Biochemist: The target is a GST C-terminal domain-containing protein from Alphaproteobacteria.

Its sequence is: MKRLYHWPLDPAGRLVRLVLAEKGEAFELFESTPWAPHPDVAALAYGAVAPALVETLPTGRLFACGTRAICEQMEEIKPAPALLPTDQNERAEARRLWAWVEAGCEEVTDKLLTERVMQWVRRDRQPDSEKLRRGAHALRGRLTFLNGMVEMNGYLAGRTLSLADLCAAAHLSAYDYFGDVEWNAVPDLKTWYARIKSRPSFRPLLSDRIEGTRPVSHYADLDF

The starting 64-residue minibinder is: GSKLRRLERAFAEHAEEFRRFNLAGEEIIGAIGDDRYAEIFEARDRIYLELLRAVRDERRREAA

The predicted pose of the binder on its target:
């Protein structure tokens, strides 16, 4: 049985949960927050941080941490259903877009999601209004580009669901929990998200509730 | 023209059926299980994308 150390609203952990579920992998969840990391994570390897994936086997230990190592390992261990295209050039483009999504959402996560977490989950301090504004601005730019991409192809990296789509959906779902995604401004992306949201792999993410918080009213609605 | 209108209608009809299937998802999963539901979902999603692209290709052709 695979063990995943994660925090429910961490976009990186959400991507791994989607990948494992799309692959039909059984796994157990163990909470590890950035402010109170699970002691098992530090014990796994030098520099290990959540998301961290572990399986103890008679032949040894499977271990990977970080979205890149985990998701690529899952493509190797469970090649079907594939989350990267078979064609070499299409696969390279899917990986490029995947990397672009992660890099581009870094500021959104750092400025917007982090401030929401400080305000509503940790209740550690008042939110920094300048960080919220910058994060929201960065998110609007991301949404516009993503909308154009899915409008063209139905998925980000071409004709099939890929790690790029799952990565984008994972990030957007965390922002959407707090109501930060302006879906009506990006109708093609909204339709794309509704399709991904409807997948069996996505349903556990829609069930996540963080103690002391309330998701936006449409968070779990498939017809939003 | 008429080809584009036929494609748009086919896409709209399939999209509505797919939406209804998705909204009934919890009930359907309860009846047939996750694996069978996922198979049907994937088949419907493939048709959705085929129709979406057919509409876009025809729009591009008529605009040329």
């Amino acid at each position: 049985m695979k063990r995943l150390y994660h925090w429910p609203l961490d976009p990186a952990g959400r991507l791994v949960r989607l990948v494992l579920a799309e692959k039909g992998e059984a796994f157990e969840l163990f909470e590890s927050t950035p402010w109170a990391p699970h002691p098992d994570v530090a014990a796994l390897a030098y520099g290990a941080v959540a998301p961290a994936l572990v399986e103890t086997l008679p032949t040894g230990r499977l271990f990977a941490c970080g979205t890149r190592a985990i998701c690529e390992q899952m493509e190797e261990i469970k090649p079907a259903p594939a989350l990267l295209p078979t064609d070499q050039n299409e696969r390279a483009e899917a990986r490029r877009l995947w990397a672009w999504v992660e890099a581009g959402c870094e500021e959104v996560t750092d400025k917007l999601l982090t401030e929401r977490v400080m305000q509503w989950v940790r209740r550690d301090r008042q939110p920094d209004s300048e960080k919220l504004r910058r994060g929201a601005h960065a998110l609007r730019g991301r949404l516009t580009f993503l909308n154009g991409m899915v409008e063209m192809n139905g998925y980000l990296a071409g004709r099939t669901l890929s790690l790029a789509d799952l990565c984008a959906a994972a990030h957007l779902s965390a922002y959407d929990y707090f109501g930060d995604v302006e879906w009506n401004a990006v109708p093609d992306l909204k339709t794309w998200y509704a399709r991904i949201k409807s997948r069996p792999s996505f349903r556990p993410l829609l069930s996540d509730r963080i103690e002391g918080t309330r998701p936006v009213s449409h968070y779990a609605d498939l017809d939003f | 023209g008429s080809k584009l209108r036929r494609l748009e209608r086919a896409f709209a009809e399939h999209a509505e059926e797919f939406r209804r299937f998705n909204l009934a998802g919890e009930e359907i999963i309860g009846a047939i299980g996750d694996d069978r539901y996922a198979e049907i979902f994937e088949a419907r999603d493939r048709i959705y994308l085929e129709l979406l692209r057919a509409v876009r290709d025809e729009r591009r052709r008529e605009a040329a």

Where is the site?

Structural biologist: It spans target helices and loops, mainly around V150–R159, D188–R203, L222 and D223, and faces two binder helices. Any residue numbered above 64 is the target's. All structures and outcomes here are model predictions, untested by experiment.

Biochemist: Binder Y37, in helix 2, rests against target P200. Is Y37→M expected to keep, gain or lose binding?

Structural biologist: It likely loses a great deal, and no reliable pose emerges. Aromatic rings stack well on proline, which flexible methionine may fail to imitate.

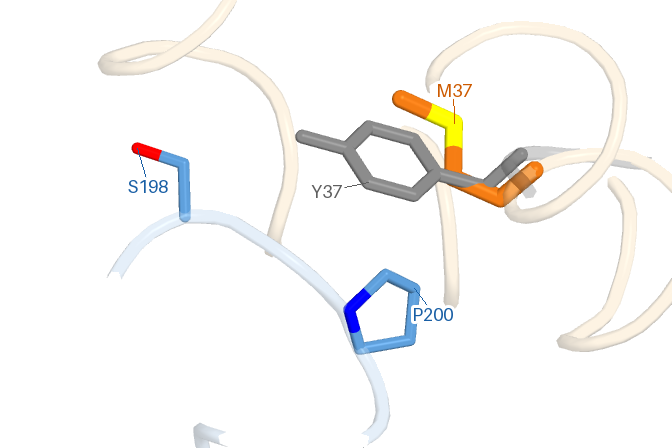
Y37→M overlaid on the earlier pose near S198 and P200, with the old side chain gray, the new one orange and target residues blue. Only one of the repeated predictions is pictured each time, with dashes for its possible hydrogen bonds; the discussion ignores those that don't recur across predictions.

Biochemist: In helix 1, I29 touches target R203; in helix 2, R56 contacts M152 and hydrogen-bonds to its backbone. What happens with I29→V/R56→P?

Structural biologist: Binding probably deteriorates sharply, and the binder cannot be placed with confidence. Proline may disrupt helix 2, though the valine could contribute.

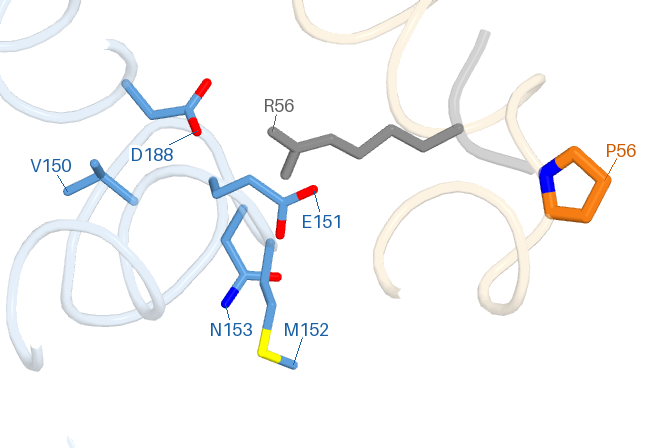
R56→P overlaid on the earlier pose near target E151, M152 and N153.

Biochemist: L49, in helix 2, lies against target loop residues G154 and Y155. How would affinity compare with L49→V?

Structural biologist: Predicted affinity is higher, making this the current lead. V49 touches Y155 and R159, while I29 leaves R203. A shorter side chain may fit the loop more comfortably.

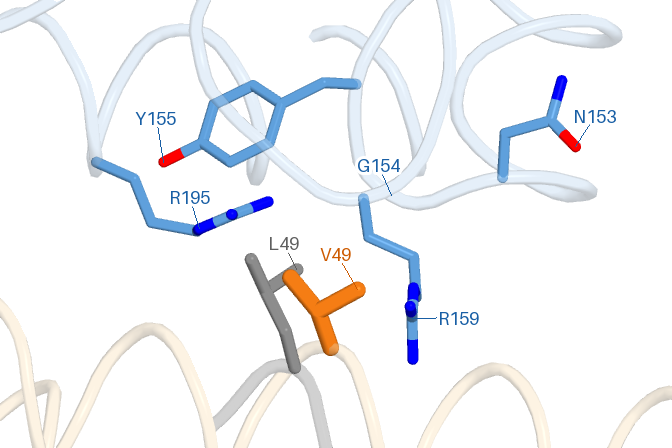
L49→V beside target G154, Y155 and R159.

Biochemist: F18, in helix 1, grazes target R195, while R56 hydrogen-bonds to M152 and N153. Does F18→D/R56→V keep, gain or lose binding?

Structural biologist: A large loss is likely, with no dependable pose. Valine cannot make arginine's side-chain hydrogen bonds, and both replacements are poor helix formers, so either could be responsible.

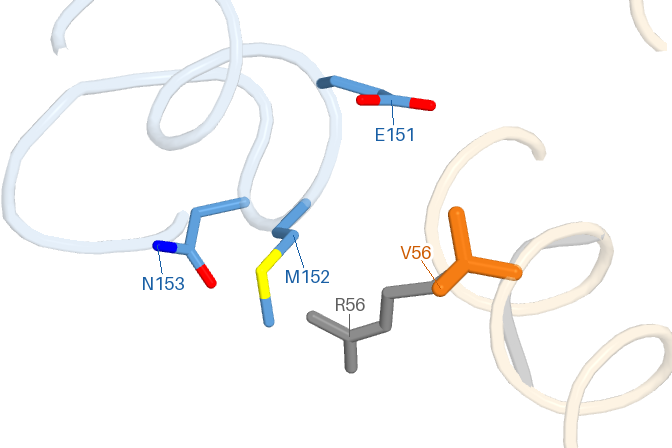
R56→V overlaid on the earlier pose near target M152 and N153.

Biochemist: Binder N22, in helix 1, touches target S198. What does N22→R do?

Structural biologist: Binding probably improves greatly, and this becomes the current lead. R22 lies along A194, R195 and S198, hydrogen-bonding to S198 and the A194 backbone. Arginine's reach and hydrogen-bond donors seem to suit this helix despite the positive charge nearby.

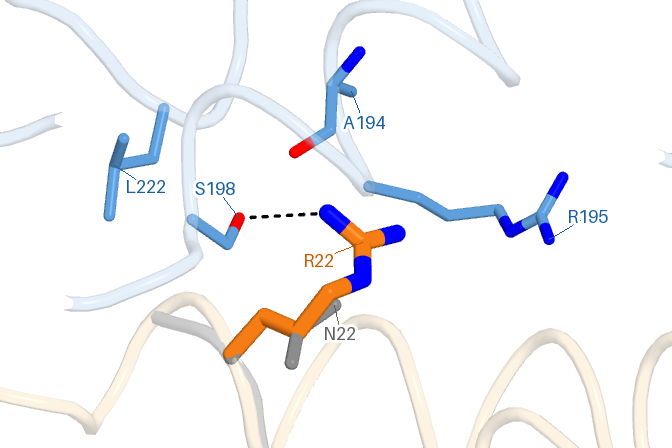
N22→R beside target A194, R195 and S198.

Biochemist: F41, in helix 2, sits against target S198 and R199. Imagine only F41→Y differs: how does affinity compare?

Structural biologist: It is predicted to be comparable, so F41 stays. Y41 still touches R199 and hydrogen-bonds to the R195 backbone, but R22 loses its bond to S198, perhaps cancelling the benefit.

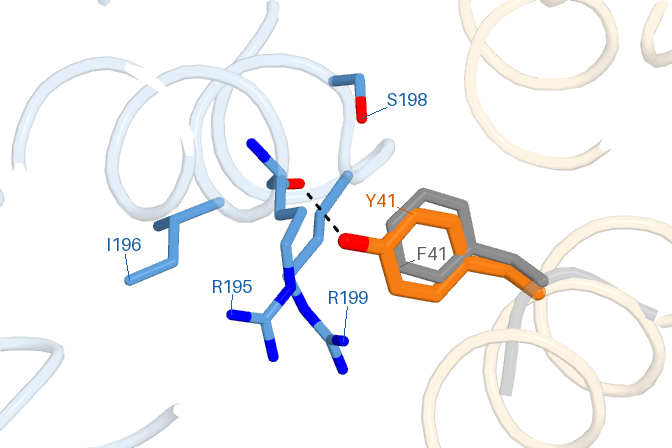
F41→Y beside target R195, S198 and R199.

Biochemist: In helix 2, L52 touches target G154, while R53 bonds to the N153 backbone and lies against positively charged R159. Should L52→K/R53→L keep, gain or lose binding?

Structural biologist: It likely gains, and both mutations join the current lead. K52 hydrogen-bonds to the V150 and E151 backbone and forms a salt bridge with D188. L53 contacts N153 and R159, and binder R60 pairs with E151. Both new bonds and relieved repulsion may help.

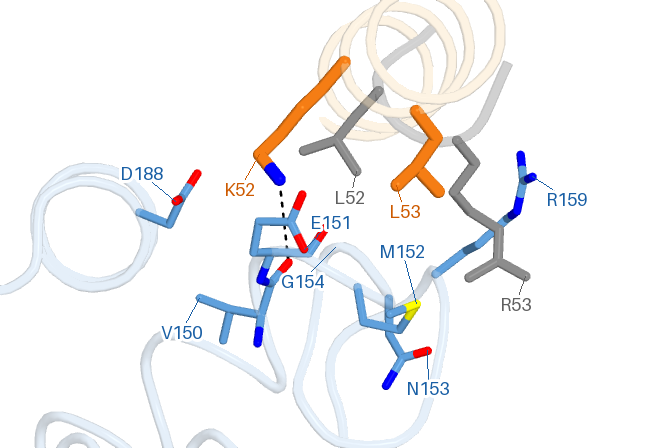
L52→K/R53→L among target V150, E151, N153, R159 and D188.

Biochemist: R19, in helix 1, forms a salt bridge with target D223, R22 bonds to A194 and S198, and Y37 meets P200. What happens with R19→W/R22→M/Y37→W?

Structural biologist: Binding probably deteriorates. W19 touches A194 and L222, M22 touches R195 and S198, and W37 spans S198 to P200. Losing the arginines' polar bonds may outweigh the added packing.

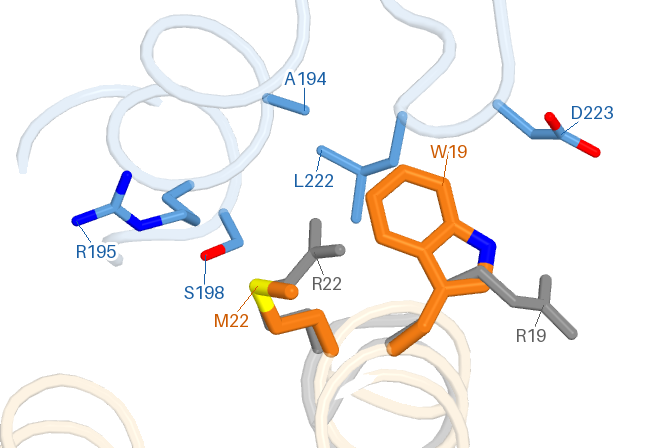
R19→W/R22→M near target A194, S198, L222 and D223.

Biochemist: How would affinity compare with just R19→N, at that bridge to target D223?

Structural biologist: It is roughly unchanged in the model, and R19 stays. N19 makes no lasting contact, while R22 switches its backbone bond from A194 to L222. The bridge appears dispensable.

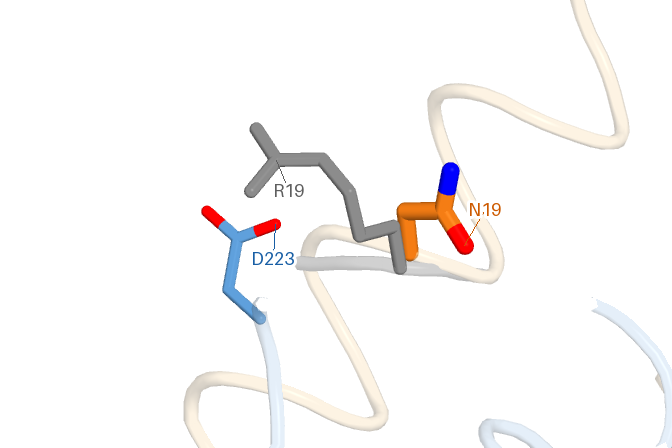
R19→N near target D223.

Biochemist: E42, in helix 2, pairs with target R199 but lies near the target's like-charged E22. Would E42→V keep, gain or lose binding?

Structural biologist: It likely keeps it, leaving the current lead unchanged. V42 only brushes R199, so losing an attraction and a repulsion together may balance out.

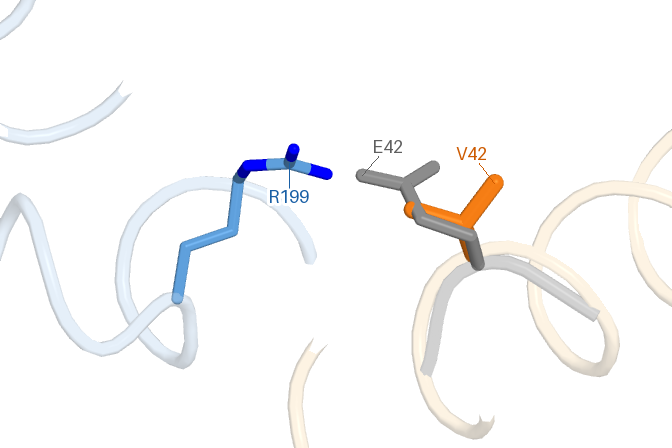
E42→V near target R199.

Biochemist: R19 pairs with target D223, K52 bonds to V150, E151 and D188, and L53 touches N153 and R159. What follows from R19→K/K52→Y/L53→N?

Structural biologist: Binding probably weakens. K19 keeps its bridge, and Y52 and N53 bond to the E151 and N153 backbone, respectively. The links to V150 and D188 vanish, along with some packing on R195 and Y155, which may explain the decline without singling out one mutation.

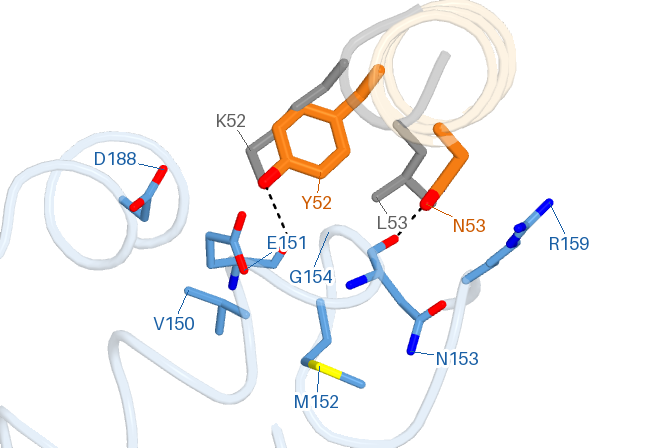
K52→Y/L53→N among target E151, N153, R159 and D188.

Biochemist: R22 bonds to target A194 and S198, and R60, late in helix 2, pairs with E151. Imagine R22→K/R60→F: where does affinity land?

Structural biologist: Far lower, by prediction. K22 merely touches S198, F60 finds no stable partner, and K52 loses D188. Positive charge alone may not replace arginine's branched head, though the effect of F60 cannot be separated.

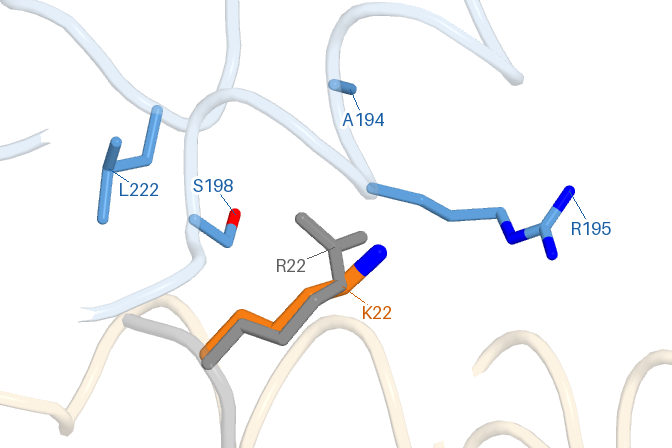
R22→K beside target A194, R195 and S198.

Biochemist: In helix 2, D34 and A38 have no persistent target contact, while R56 bonds to the M152 backbone. Is D34→L/A38→M/R56→Y expected to keep, gain or lose binding?

Structural biologist: A gain is likely, and all three enter the current lead. L34 and M38 gather around P200, and Y56 lies against E151 and M152, although R60's bridge goes. Added nonpolar contact at both ends of the helix plausibly helps.

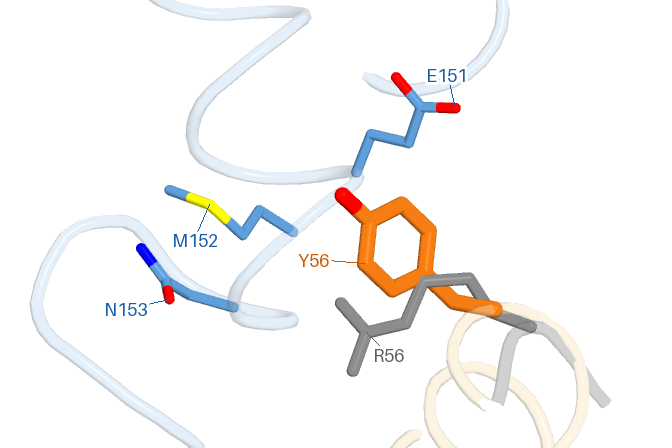
R56→Y beside target E151, M152 and N153.

Biochemist: D45, midway along helix 2, bonds to target Y155 and pairs with R195. V49 touches Y155 and R159, and Y56 touches E151 and M152. What happens with D45→F/V49→E/Y56→R?

Structural biologist: Binding probably falls steeply, with no trustworthy pose to inspect. Removing D45's polar links or putting a charge against Y155 could each be costly.

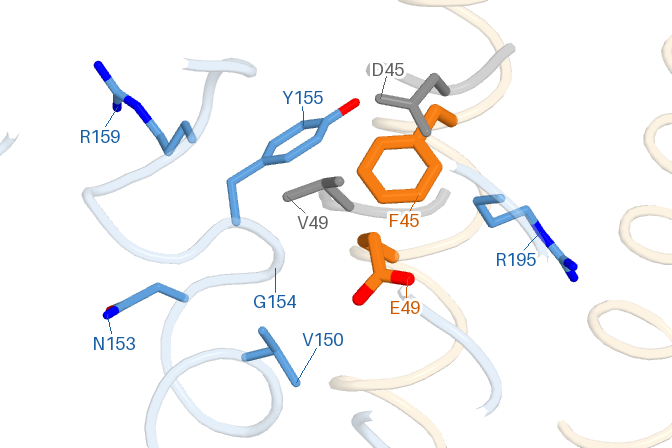
D45→F/V49→E overlaid on the earlier pose near target Y155, R159 and R195.

Biochemist: On the same helix, Y48 leans on target R195 and E50 skims R159. How would affinity compare with Y48→W/E50→D?

Structural biologist: Expected affinity is similar, so neither is retained. W48 touches T191 and R195, and D50 pairs with R159, but the F18–R195 contact and K52–V150 bond disappear, possibly an even trade.

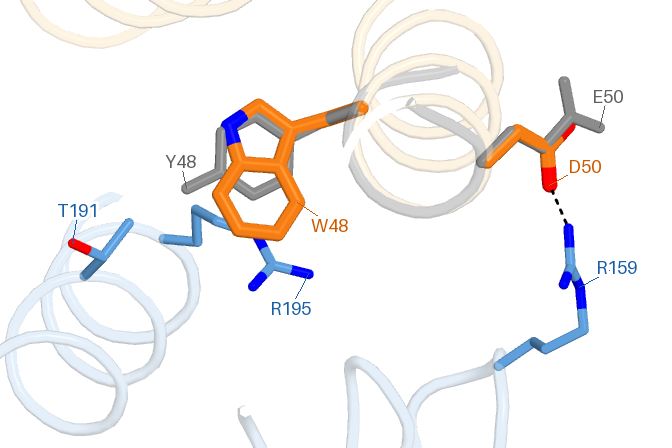
Y48→W/E50→D near target R159, T191 and R195.

Biochemist: R22 bonds to target A194 and touches R195 and S198; L53 meets N153 and R159. Does R22→D/L53→H keep, gain or lose binding?

Structural biologist: It likely loses heavily. D22 hydrogen-bonds to S198 and H53 to R159, but the A194 bond and K52's backbone bonds are gone. Aspartate may be too short to stand in for arginine, though histidine could share responsibility.

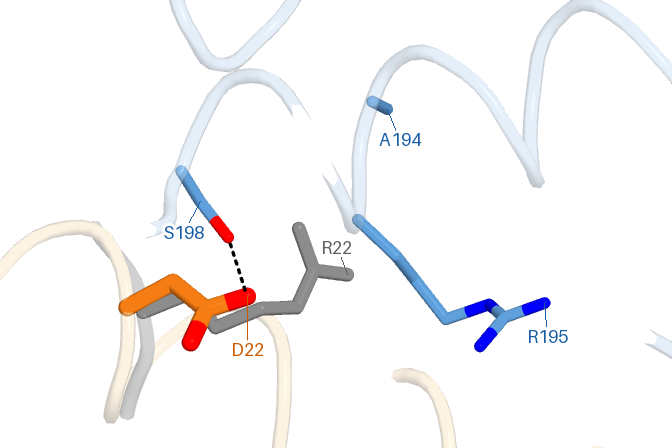
R22→D beside target A194, R195 and S198.

Biochemist: K52 bonds to the target backbone at V150 and E151 and pairs with D188. What does K52→H do?

Structural biologist: Binding probably stays level, and K52 remains. H52 keeps both backbone bonds and rests against E151 without the D188 bridge, suggesting that this charge pair is optional.

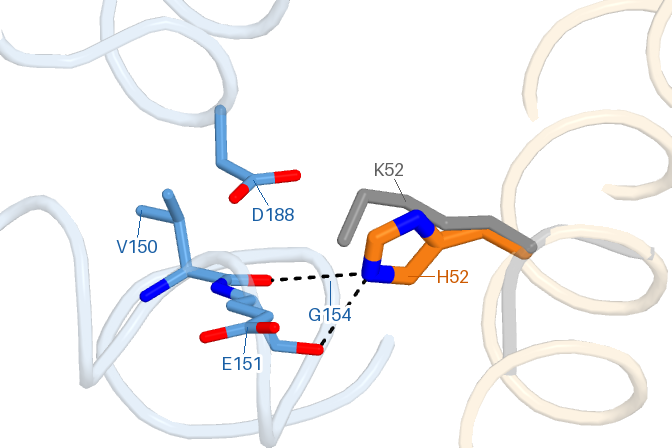
K52→H among target V150, E151 and D188.

Biochemist: R22 bonds to target A194, its helix 1 neighbour G25 hardly reaches R203, and L34 touches P200. Imagine R22→M/G25→Y/L34→V: how does affinity compare?

Structural biologist: It is predicted to be lower. Y25 contacts P200 and R203, V34 still meets P200, and M22 touches R195 and S198 without bonding to A194. Again, extra packing may not make up for the missing arginine.

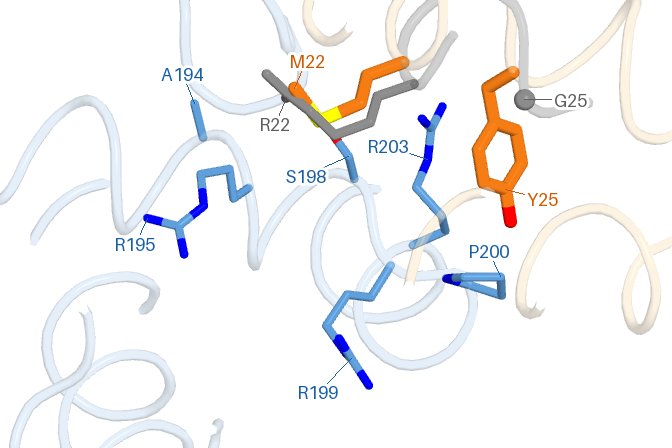
R22→M/G25→Y near target A194, S198, P200 and R203.

Biochemist: Which design ranks best overall?

Structural biologist: The one carrying N22→R/D34→L/A38→M/L49→V/L52→K/R53→L/R56→Y. It has a confidently modelled interface and is predicted to bind far better than the start.

Its sequence is: GSKLRRLERAFAEHAEEFRRFRLAGEEIIGAIGLDRYMEIFEARDRIYVELKLAVYDERRREAA

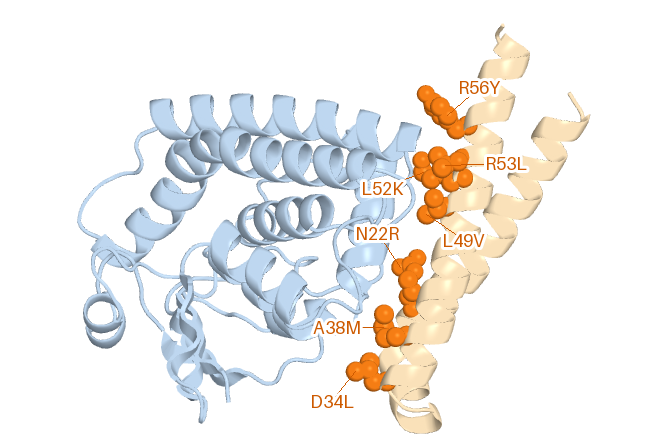
The final complex, with the target pale blue, the binder pale orange and side chains that differ from the start as orange spheres.

Biochemist: What does this target want from a binder?

Structural biologist: The predictions most clearly favor arginine at binder position 22, reaching the target backbone, and compact valine at 49, against Y155. They also favor an aromatic ring at 37 on P200. As groups, they support nonpolar residues at 34 and 38 with tyrosine at 56, and a hydrogen-bond donor at 52 with leucine at 53 beside R159. Between these patches, D45 links Y155 and R195, flanked by aromatics at 41 and 48, though its own contribution is not isolated.

The salt bridges from 19, 42 and 52 each look replaceable. The predictions argue against methionine at 37 and, from combined mutations only, against replacing R22, putting proline or valine at 56, or pairing phenylalanine at 45 with glutamate at 49.